Substitutions in a minibinder against an Acinetobacter ProQ/FinO domain-containing protein

The target was a ProQ/FinO domain-containing protein from Acinetobacter.

Target sequence: MASNKSLAHSKAVLKMLMERYPHLFDYRKEYIFPLWIGITGEIIKDLQIHPDHHSSIKRAICYYQSWDGYLQSLAFSRVKYNLWKEQKQKTLALERNHAREELKRRKLWTERMEIVFIGKALQLD

Starting binder sequence: DSIEFWEIYNDNYEWFAERMKPIEDKLDKVADKMFEEGASEELVKEKKKLNKEFMKLLKKLMKEKMQ

Here is the predicted structure of the unmutated complex.
């Protein structure tokens, strides 16, 4: 698999997105927001992306969604945002739980995060 | 891998949402009871059981789409 070139391309595309949409994309955890399912389509329309490059936008978004900071934001958020940072969609429990389990696999999930995730009840494992 | 998860999930959003809805509703009911009545040992145990079932179902559905 030629993943090193593919990943480098995804990183480059994401960097461009961060420059064009600095209110929406960020490296800093506290400024990362979950993105609604239509975000790639909105970017494509807004930037008039040639069809040959639609998959490049999609992959860059999937790369961003894989970040530790994105997963942390997703696990604790109730809403997802559109390209203009308007609330557009609710997060699903499956998305929040996936983020939690992935962060556990990466050894980034703490007992304090588990207490907050469970919500009203203190749940210690 | 995590990027692959998002590629598959994003392409099949409604399919996953529909199939996970029943277990999500059960988890919501337990959470509502815990909020109203407190986190009894029985409710905590039920929530842990449902979370295990949830993750098992998600993994199964992911494998189905990866075929």
């Amino acid at each position: 698999m030629a993943s090193n070139k593919s990943l480098a391309h995804s990183k480059a595309v994401l960097k461009m997105l961060m420059e064009r949409y600095p209110h929406l994309f960020d490296y800093r955890k506290e400024y990362i927001f979950p993105l609604w399912i239509g975000i790639t389509g909105e970017i494509i329309k807004d930037l008039q992306i040639h069809p040959d490059h639609h998959s490049s936008i999609k992959r860059a978004i999937c790369y961003y969604q894989s970040w530790d900071g994105y997963l942390q934001s997703l696990a604790f958020s109730r809403v997802k945002y559109n390209l203009w940072k308007e609330q557009k969609q609710k997060t699903l429990a499956l998305e929040r739980n996936h983020a939690r389990e992935e962060l556990k696999r990466r050894k980034l999930w703490t007992e304090r995060m588990e207490i907050v995730f469970i919500g009203k009840a203190l749940q210690l494992d | 891998d995590s990027i692959e998860f998002w590629e598959i999930y994003n392409d099949n959003y409604e399919w996953f949402a529909e199939r996970m809805k029943p277990i999500e509703d059960k988890l919501d009911k337990v959470a509502d009871k815990m909020f109203e009545e407190g986190a009894s040992e029985e409710l905590v145990k039920e929530k842990k059981k449902l979370n295990k079932e949830f993750m098992k179902l998600l993994k199964k559905l992911m494998k189905e789409k990866m075929q």

All structures and outcomes described here were predicted by computation, and none was measured in an experiment.

1. The first variant carried Phe5→Ile in the binder's first helix, where the phenylalanine lay against target His98. The substitution likely disfavored complex formation, so the starting design remained the parent sequence. Isoleucine only grazed the histidine, although binder Trp6 and Glu7 picked up contacts. A flat ring probably covered the histidine better than a short, branched side chain could.

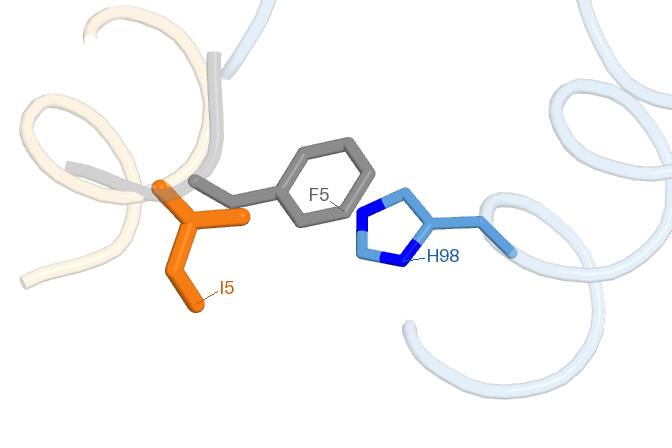
Phe5→Ile beside target His98, with the old side chain in gray, the new one in orange and the target in blue. Throughout, dashed lines are the polar contacts of just the one model drawn; the discussion ignores those that don't recur across predictions.

2. Ile3→Phe and Asn10→Gln enlarged two first-helix residues. Ile3 had touched target Cys62 and Tyr63, while Asn10 had met target Ile37 and hydrogen-bonded to target Gln65. According to the prediction, the pair made the binder worse at holding the target. Phe3 also reached target Ala2 and Arg59, Gln10 bonded to target Thr40 instead, and binder Ser2 switched its hydrogen bond from target Arg106 to His98. The rerouted bonds may have outweighed the added packing.

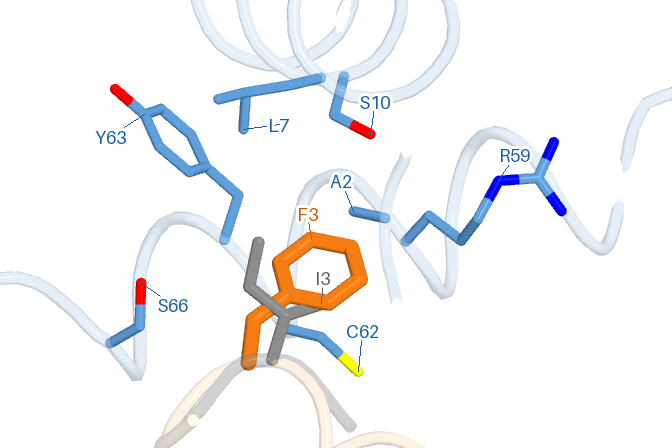
Ile3→Phe among target residues including Ala2, Arg59, Cys62 and Tyr63.

3. Phe5→Val replaced the ring facing target His98, and Met34→Ala shortened a second-helix residue with no lasting target contact. Together they rendered the binder less potent in its predicted binding. Valine still met the histidine, and binder Trp6 and Lys47 gained contacts, so the contacts did not explain the decline, though it again fitted a preference for a ring at position 5.

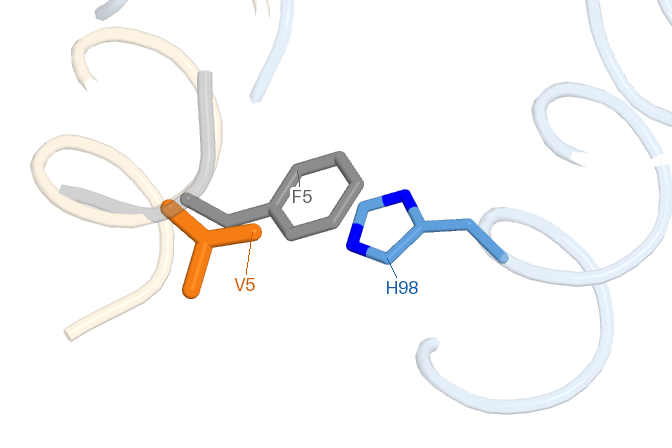
Phe5→Val next to target His98.

4. This variant combined Ile3→Leu, Glu7→Tyr, Asn10→Ser and Asp11→Glu along the first helix. Ile3 had contacted target Cys62 and Tyr63, and Asn10 target Ile37 and Gln65, while Glu7 and Asp11 had formed salt bridges with target Arg59 and Lys58, respectively. The set likely disfavored complex formation strongly. The binder could not be placed reliably, perhaps because so much of one helical face changed at once.

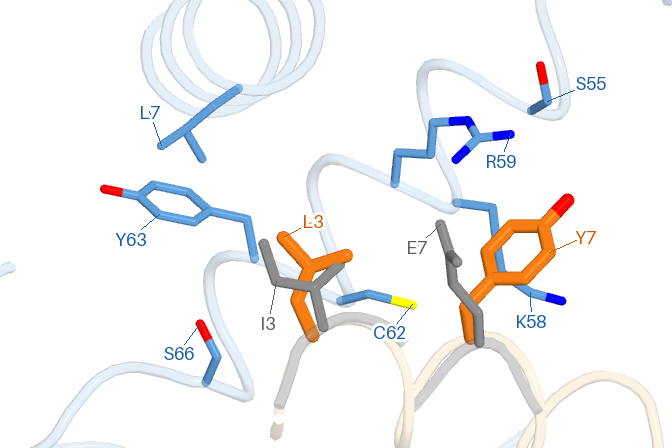
Ile3→Leu and Glu7→Tyr near target Lys58, Arg59, Cys62 and Tyr63.

5. Tyr9→Glu in the first helix accompanied Phe54→Tyr in the third. Tyr9 had rested on target Leu94 and Glu95, hydrogen-bonding to the latter, and Phe54 had covered target Ala93, Leu94 and Asn97. The prediction showed a binder far worse at holding the target, with no dependable bound arrangement. A carboxylate beside target Glu95 could have been repelled, and the hydroxyl at position 54 may have been costly to bury.

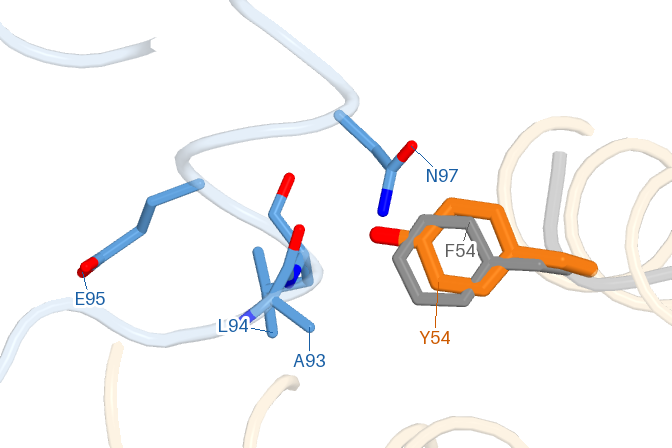
Phe54→Tyr overlaid on the parent's pose, with target Ala93, Leu94, Glu95 and Asn97.

6. Phe35→Asp altered a second-helix residue that had no stable target partner, and Phe54→Lys replaced the ring over target Ala93, Leu94 and Asn97. These substitutions were predicted to render the binder less potent at binding the target. Lys54 hardly reached that patch, and the binder shifted, separating its Glu24 from target Ala93 and its Met55 from target Glu101. A charged side chain probably suited this largely nonpolar spot poorly.

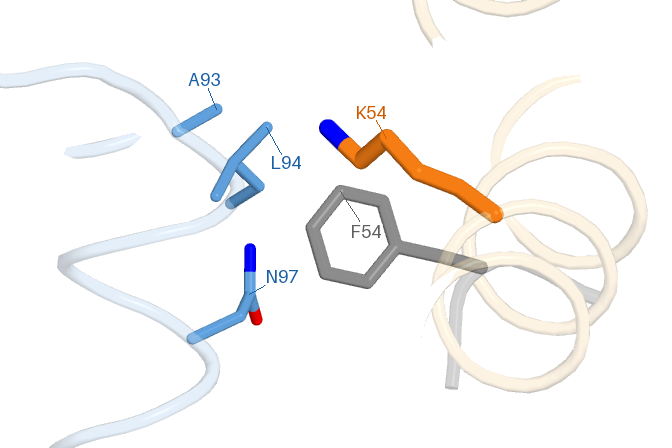
Phe54→Lys facing target Ala93, Leu94 and Asn97.

7. Glu7→Met, Tyr13→Pro, Lys47→Leu and Lys59→Arg spanned all three helices. Glu7 had paired with target Arg59 and touched Cys62, Tyr13 had engaged target Ile37, Gln89 and Leu92, and Lys47 had bonded to the backbone of target Ile118. Binder Lys59 had no regular partner. The combination likely favored complex formation, and all four substitutions entered the parent sequence. Met7 lay along target Lys58, Arg59 and Cys62, Pro13 retained target Ile37, and binder Leu47 and Arg59 made little or no contact. Binder Glu4 took over the salt bridge to target Arg59, Asp32 met target Leu122, and Asn51 bonded to target Arg100. Methionine may have exploited the hydrocarbon stems of the basic residues while Glu4 supplied the charge, but no substitution was tested alone.

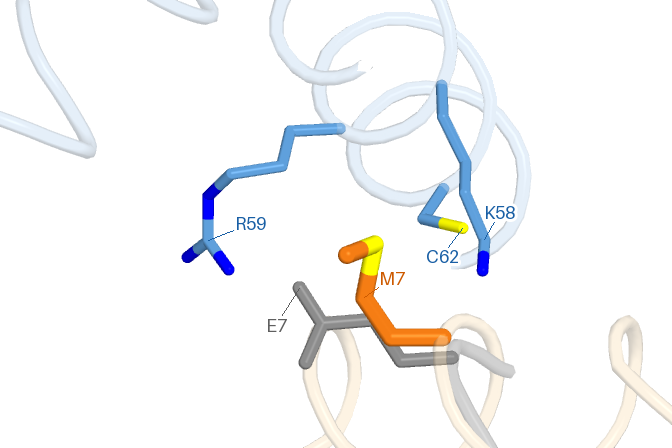
Glu7→Met alongside target Lys58, Arg59 and Cys62.

8. Trp6→Tyr and Phe54→Trp resized two aromatic residues. Trp6, in the first helix, had contacted target Cys62, Gln65, Leu74 and His98, with a hydrogen bond to the Gln65 backbone. Phe54 by then touched target Leu94, Asn97, His98 and Glu101. According to the prediction, the pair made the binder better at holding the target, and both were carried forward. Tyr6 exchanged target Leu74 for Leu71 and lost the backbone bond, Trp54 kept the same partners, and binder Ser2 bonded to target Glu102. Binder Ile3 and Leu58 lost contacts. Either ring might have fitted better, but the contacts did not settle which.

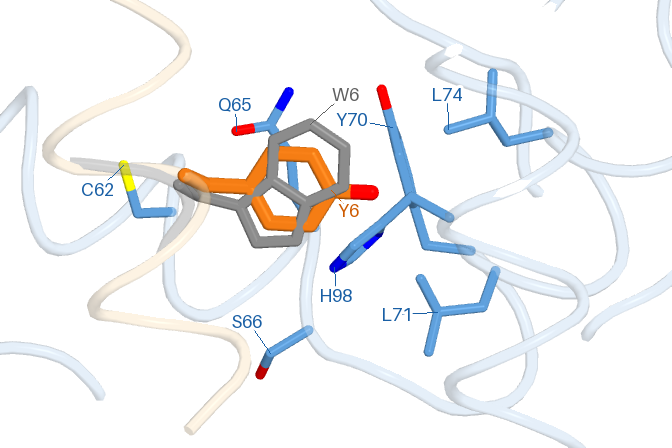
Trp6→Tyr amid target Cys62, Gln65, Leu71, Leu74 and His98.

9. Ile3→Phe was paired with Ala39→Val. Ile3 had touched only target Tyr63 in this parent, and Ala39 sat in a binder loop without a steady partner. In the model, the pair rendered the binder neither more nor less potent at binding the target, and it was not adopted. Phe3 added target Arg59 and Cys62, while binder Ser2 lost its bond to target Glu102, so gain and loss may have cancelled.

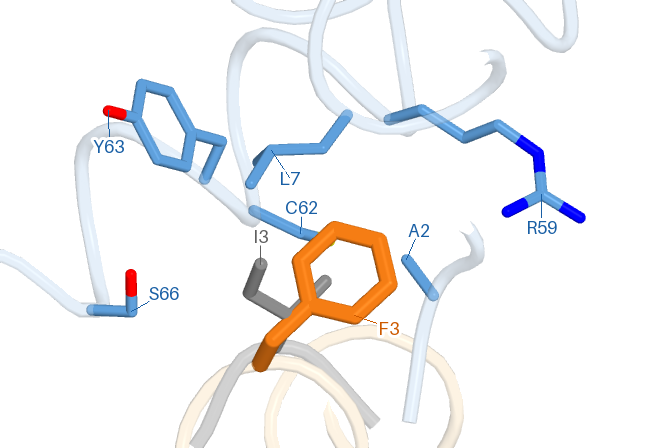
Ile3→Phe with target Arg59, Cys62, Tyr63 and their neighbors.

10. Phe5→Leu and Tyr6→Asn replaced adjacent rings. Both had touched target His98, and Tyr6 also reached target Cys62, Gln65 and Leu71. The change likely disfavored complex formation by a wide margin, and no trustworthy binding geometry emerged. Small, polar asparagine probably could not fill the tyrosine's space, and earlier variants lacking Phe5 had also fared worse.

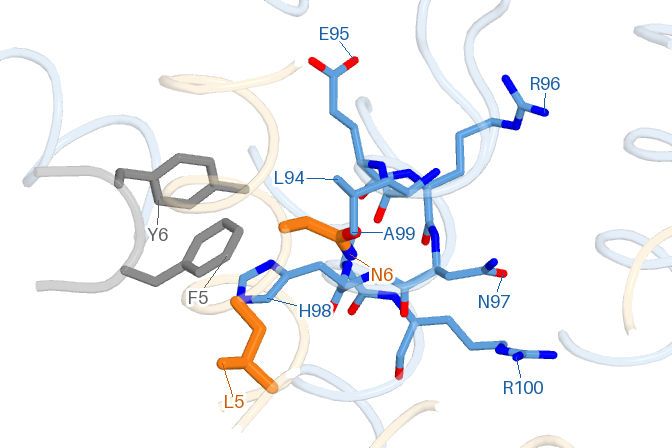
Tyr6→Asn and Phe5→Leu superimposed on the parent's pose, with target Leu94 through Arg100.

11. Trp54→Leu, made alone, put a smaller aliphatic side chain where tryptophan had spanned target Leu94, Asn97, His98 and Glu101. It was predicted to make the binder better at holding the target and joined the parent sequence. The binder shifted, and Leu54 settled on target Ala93, Leu94 and Asn97. Binder Glu24 gained contact with target Leu92 and a hydrogen bond to the backbone of target Ala93, while Phe35 moved from target Leu122 to Leu124. Hydrogen bonds to target Lys58 and Arg100 were lost. Leucine plausibly kept the patch covered while letting the second helix seat more favorably.

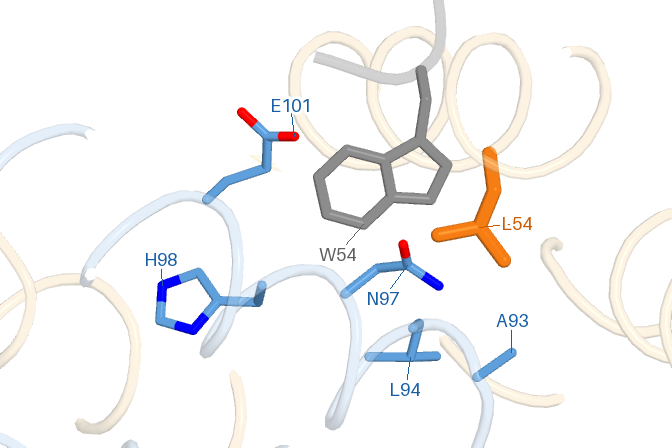
Trp54→Leu against target Ala93, Leu94, Asn97, His98 and Glu101.

12. Tyr9→Phe removed the hydroxyl from a residue hydrogen-bonded to target Glu95. Glu24→Asp shortened a second-helix side chain that had touched target Leu92 and bonded to the backbone of target Ala93 and Leu94. The pair rendered the binder far less potent in computed binding. Phe9 kept its packing but lost the hydrogen bond, Asp24 scarcely reached target Ala93, and binder Phe35 left target Leu124. These conservative substitutions probably mattered because hydrogen bonds need the proper group at the proper distance, though their shares could not be separated.

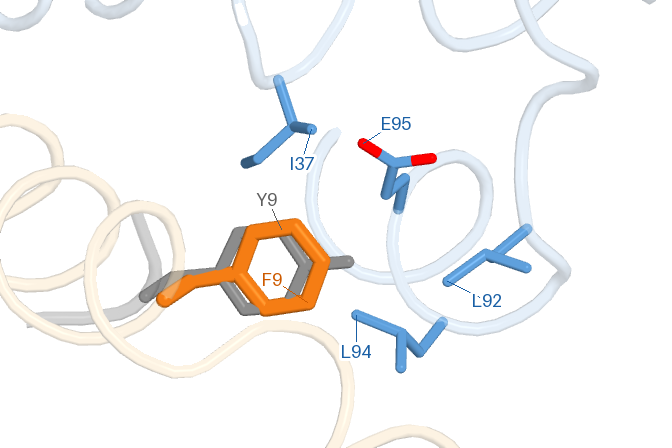
Tyr9→Phe near target Ile37, Leu92, Leu94 and Glu95.

13. Phe5→Asn and Met7→Trp changed the residues lying, respectively, on target His98 and along target Lys58, Arg59 and Cys62. They likely disfavored complex formation heavily. The binder's position became too uncertain to read contacts from. Loss of the ring at position 5 may have combined with a poor fit of rigid tryptophan where flexible methionine had been.

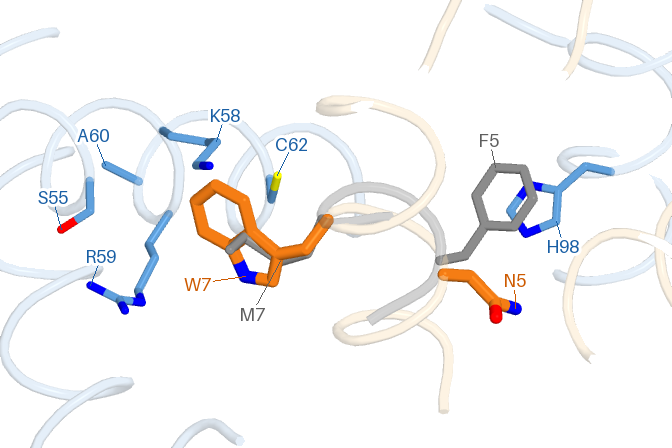
Met7→Trp and Phe5→Asn laid over the parent's pose, with target Lys58, Arg59, Cys62 and His98.

14. This variant carried Tyr9→Glu, Asn10→Asp, Ala39→Ser and Leu58→Ile. Tyr9 and Asn10 had hydrogen-bonded to target Glu95 and Gln65, respectively, Ala39 had brushed target Leu122, and third-helix Leu58 had touched target Leu94. According to the prediction, the binder became much worse at holding the target. No convincing complex was obtained. As in variant 5, an acid facing target Glu95 was a plausible but unisolated cause.

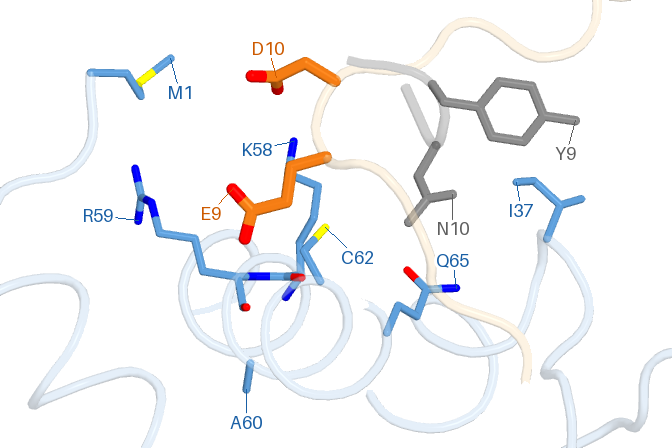
Tyr9→Glu and Asn10→Asp mapped onto the parent's pose, with target Ile37, Lys58, Cys62 and Gln65.

15. Asp11→Gly removed the side chain paired with target Lys58, and Leu58→Tyr enlarged a binder residue resting on target Leu94. The substitutions were predicted to render the binder less potent at binding the target. Gly11 made no lasting contact, whereas Tyr58 stayed on target Leu94, joined by binder Met55. Binder Phe35 lost target Leu124. The missing salt bridge and glycine's low helix propensity were both reasonable explanations.

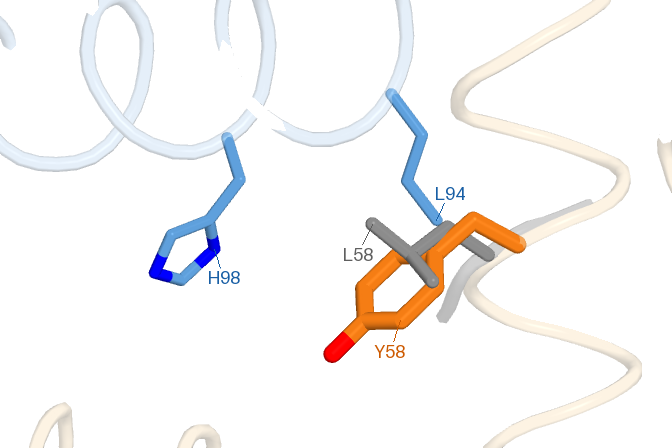
Leu58→Tyr beside target Leu94 and His98.

16. Ile3→Tyr, Met7→Asp, Tyr9→Asn and Phe35→Val came together. Ile3 had touched target Tyr63, Met7 target Lys58, Arg59 and Cys62, Tyr9 target Leu94 and Glu95, and Phe35 target Leu124. The combination likely disfavored complex formation severely, leaving the binder without a well-defined placement. Short polar residues at positions 7 and 9 probably gave up too much packing, even with positive target charges near the aspartate.

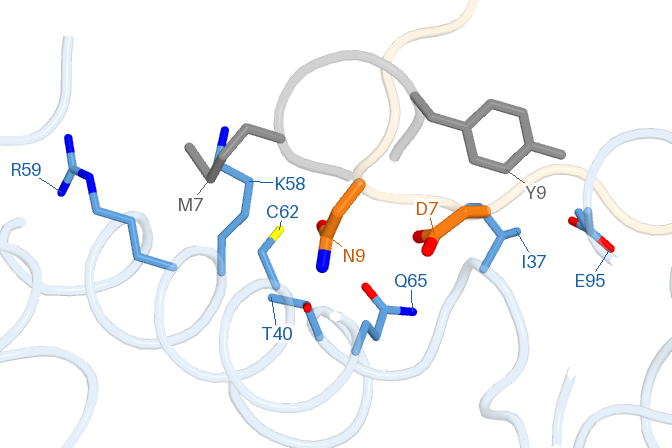
Met7→Asp and Tyr9→Asn overlaid on the parent's pose, with target Lys58, Arg59, Cys62 and Glu95.

17. Tyr6→Lys, Tyr9→Val, Asp11→Leu and Glu24→Asn replaced two rings and two acids. Tyr6 had sat among target Cys62, Gln65, Leu71 and His98, Tyr9 had bonded to target Glu95, Asp11 had paired with target Lys58, and Glu24 had held the backbone of target Ala93 and Leu94. The modelled binder was far worse at holding the target. Its contacts could not be assigned with confidence, presumably because aromatic packing and polar anchors were removed together.

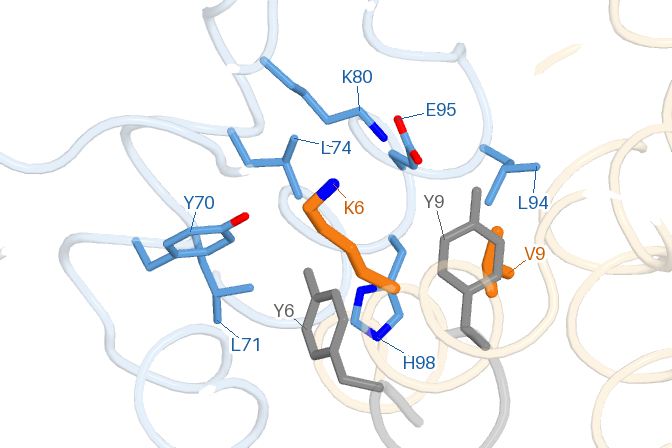
Tyr6→Lys and Tyr9→Val superimposed on the parent's pose, with target Leu71, Leu94, Glu95 and His98.

18. Ala31→Val and Ala39→Phe were combined with Leu54→Trp and Met55→Gln. Second-helix Ala31 and loop Ala39 had skimmed target Ala121 and Leu122, respectively. Leu54 had covered target Ala93, Leu94 and Asn97, and Met55 target Asn97, His98 and Glu101. The set rendered the binder less potent in predicted binding. Val31 met target Leu122, Phe39 found no partner, and Gln55 bonded to target Glu101. The binder shifted, Trp54 resumed its former contacts, and Glu24 lost its hold on target Leu92 and the Ala93 backbone. This mirrored variant 11 in reverse, suggesting that bulk at position 54 influenced how the second helix sat.

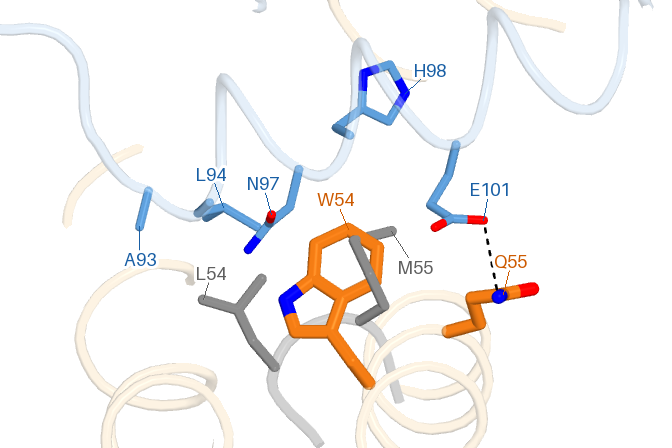
Leu54→Trp and Met55→Gln facing target Ala93, Leu94, Asn97, His98 and Glu101.

The best design was variant 11, which was predicted to bind far better than the start, with a confidently modelled interface. It carried Trp6→Tyr, Glu7→Met, Tyr13→Pro, Lys47→Leu, Phe54→Leu (by way of tryptophan) and Lys59→Arg.

Final binder sequence: DSIEFYMIYNDNPEWFAERMKPIEDKLDKVADKMFEEGASEELVKELKKLNKELMKLLRKLMKEKMQ

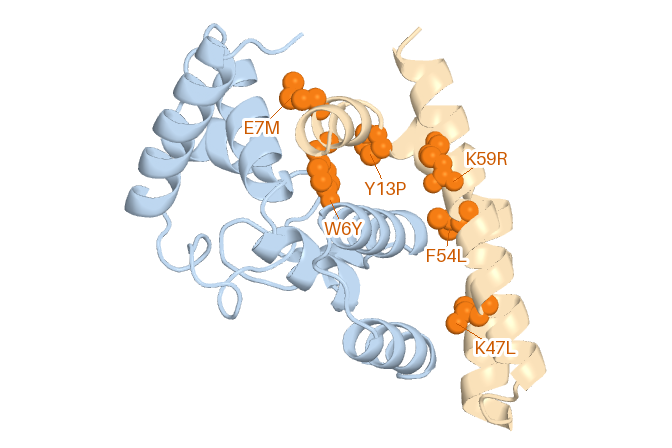
The whole final complex, with the target in pale blue, the binder in pale orange and the side chains that differ from the start as orange spheres.

On the binder's first helix, the predictions favored three aromatic residues: Phe5 against target His98, Tyr6 among target Cys62, Gln65, Leu71 and His98, and Tyr9 on target Leu94 with a hydrogen bond to Glu95. The best design surrounded these with flexible Met7 along target Lys58 and Arg59, Asn10 bonded to target Gln65, and acidic Asp11 paired with target Lys58.

Around target Ala93, Leu94 and Asn97, the predictions favored a moderately sized nonpolar residue at binder position 54, where leucine over tryptophan was the only gain traced to a single substitution. They also favored a glutamate at position 24, long enough to reach the target backbone. They disfavored losing the ring at position 5 and, with less certainty because the substitutions came in groups, placing charged or small polar residues at positions 6 and 9, lysine at 54, a shorter side chain at 24 or glycine at 11. Extra bulk at position 3 added contacts without any predicted benefit.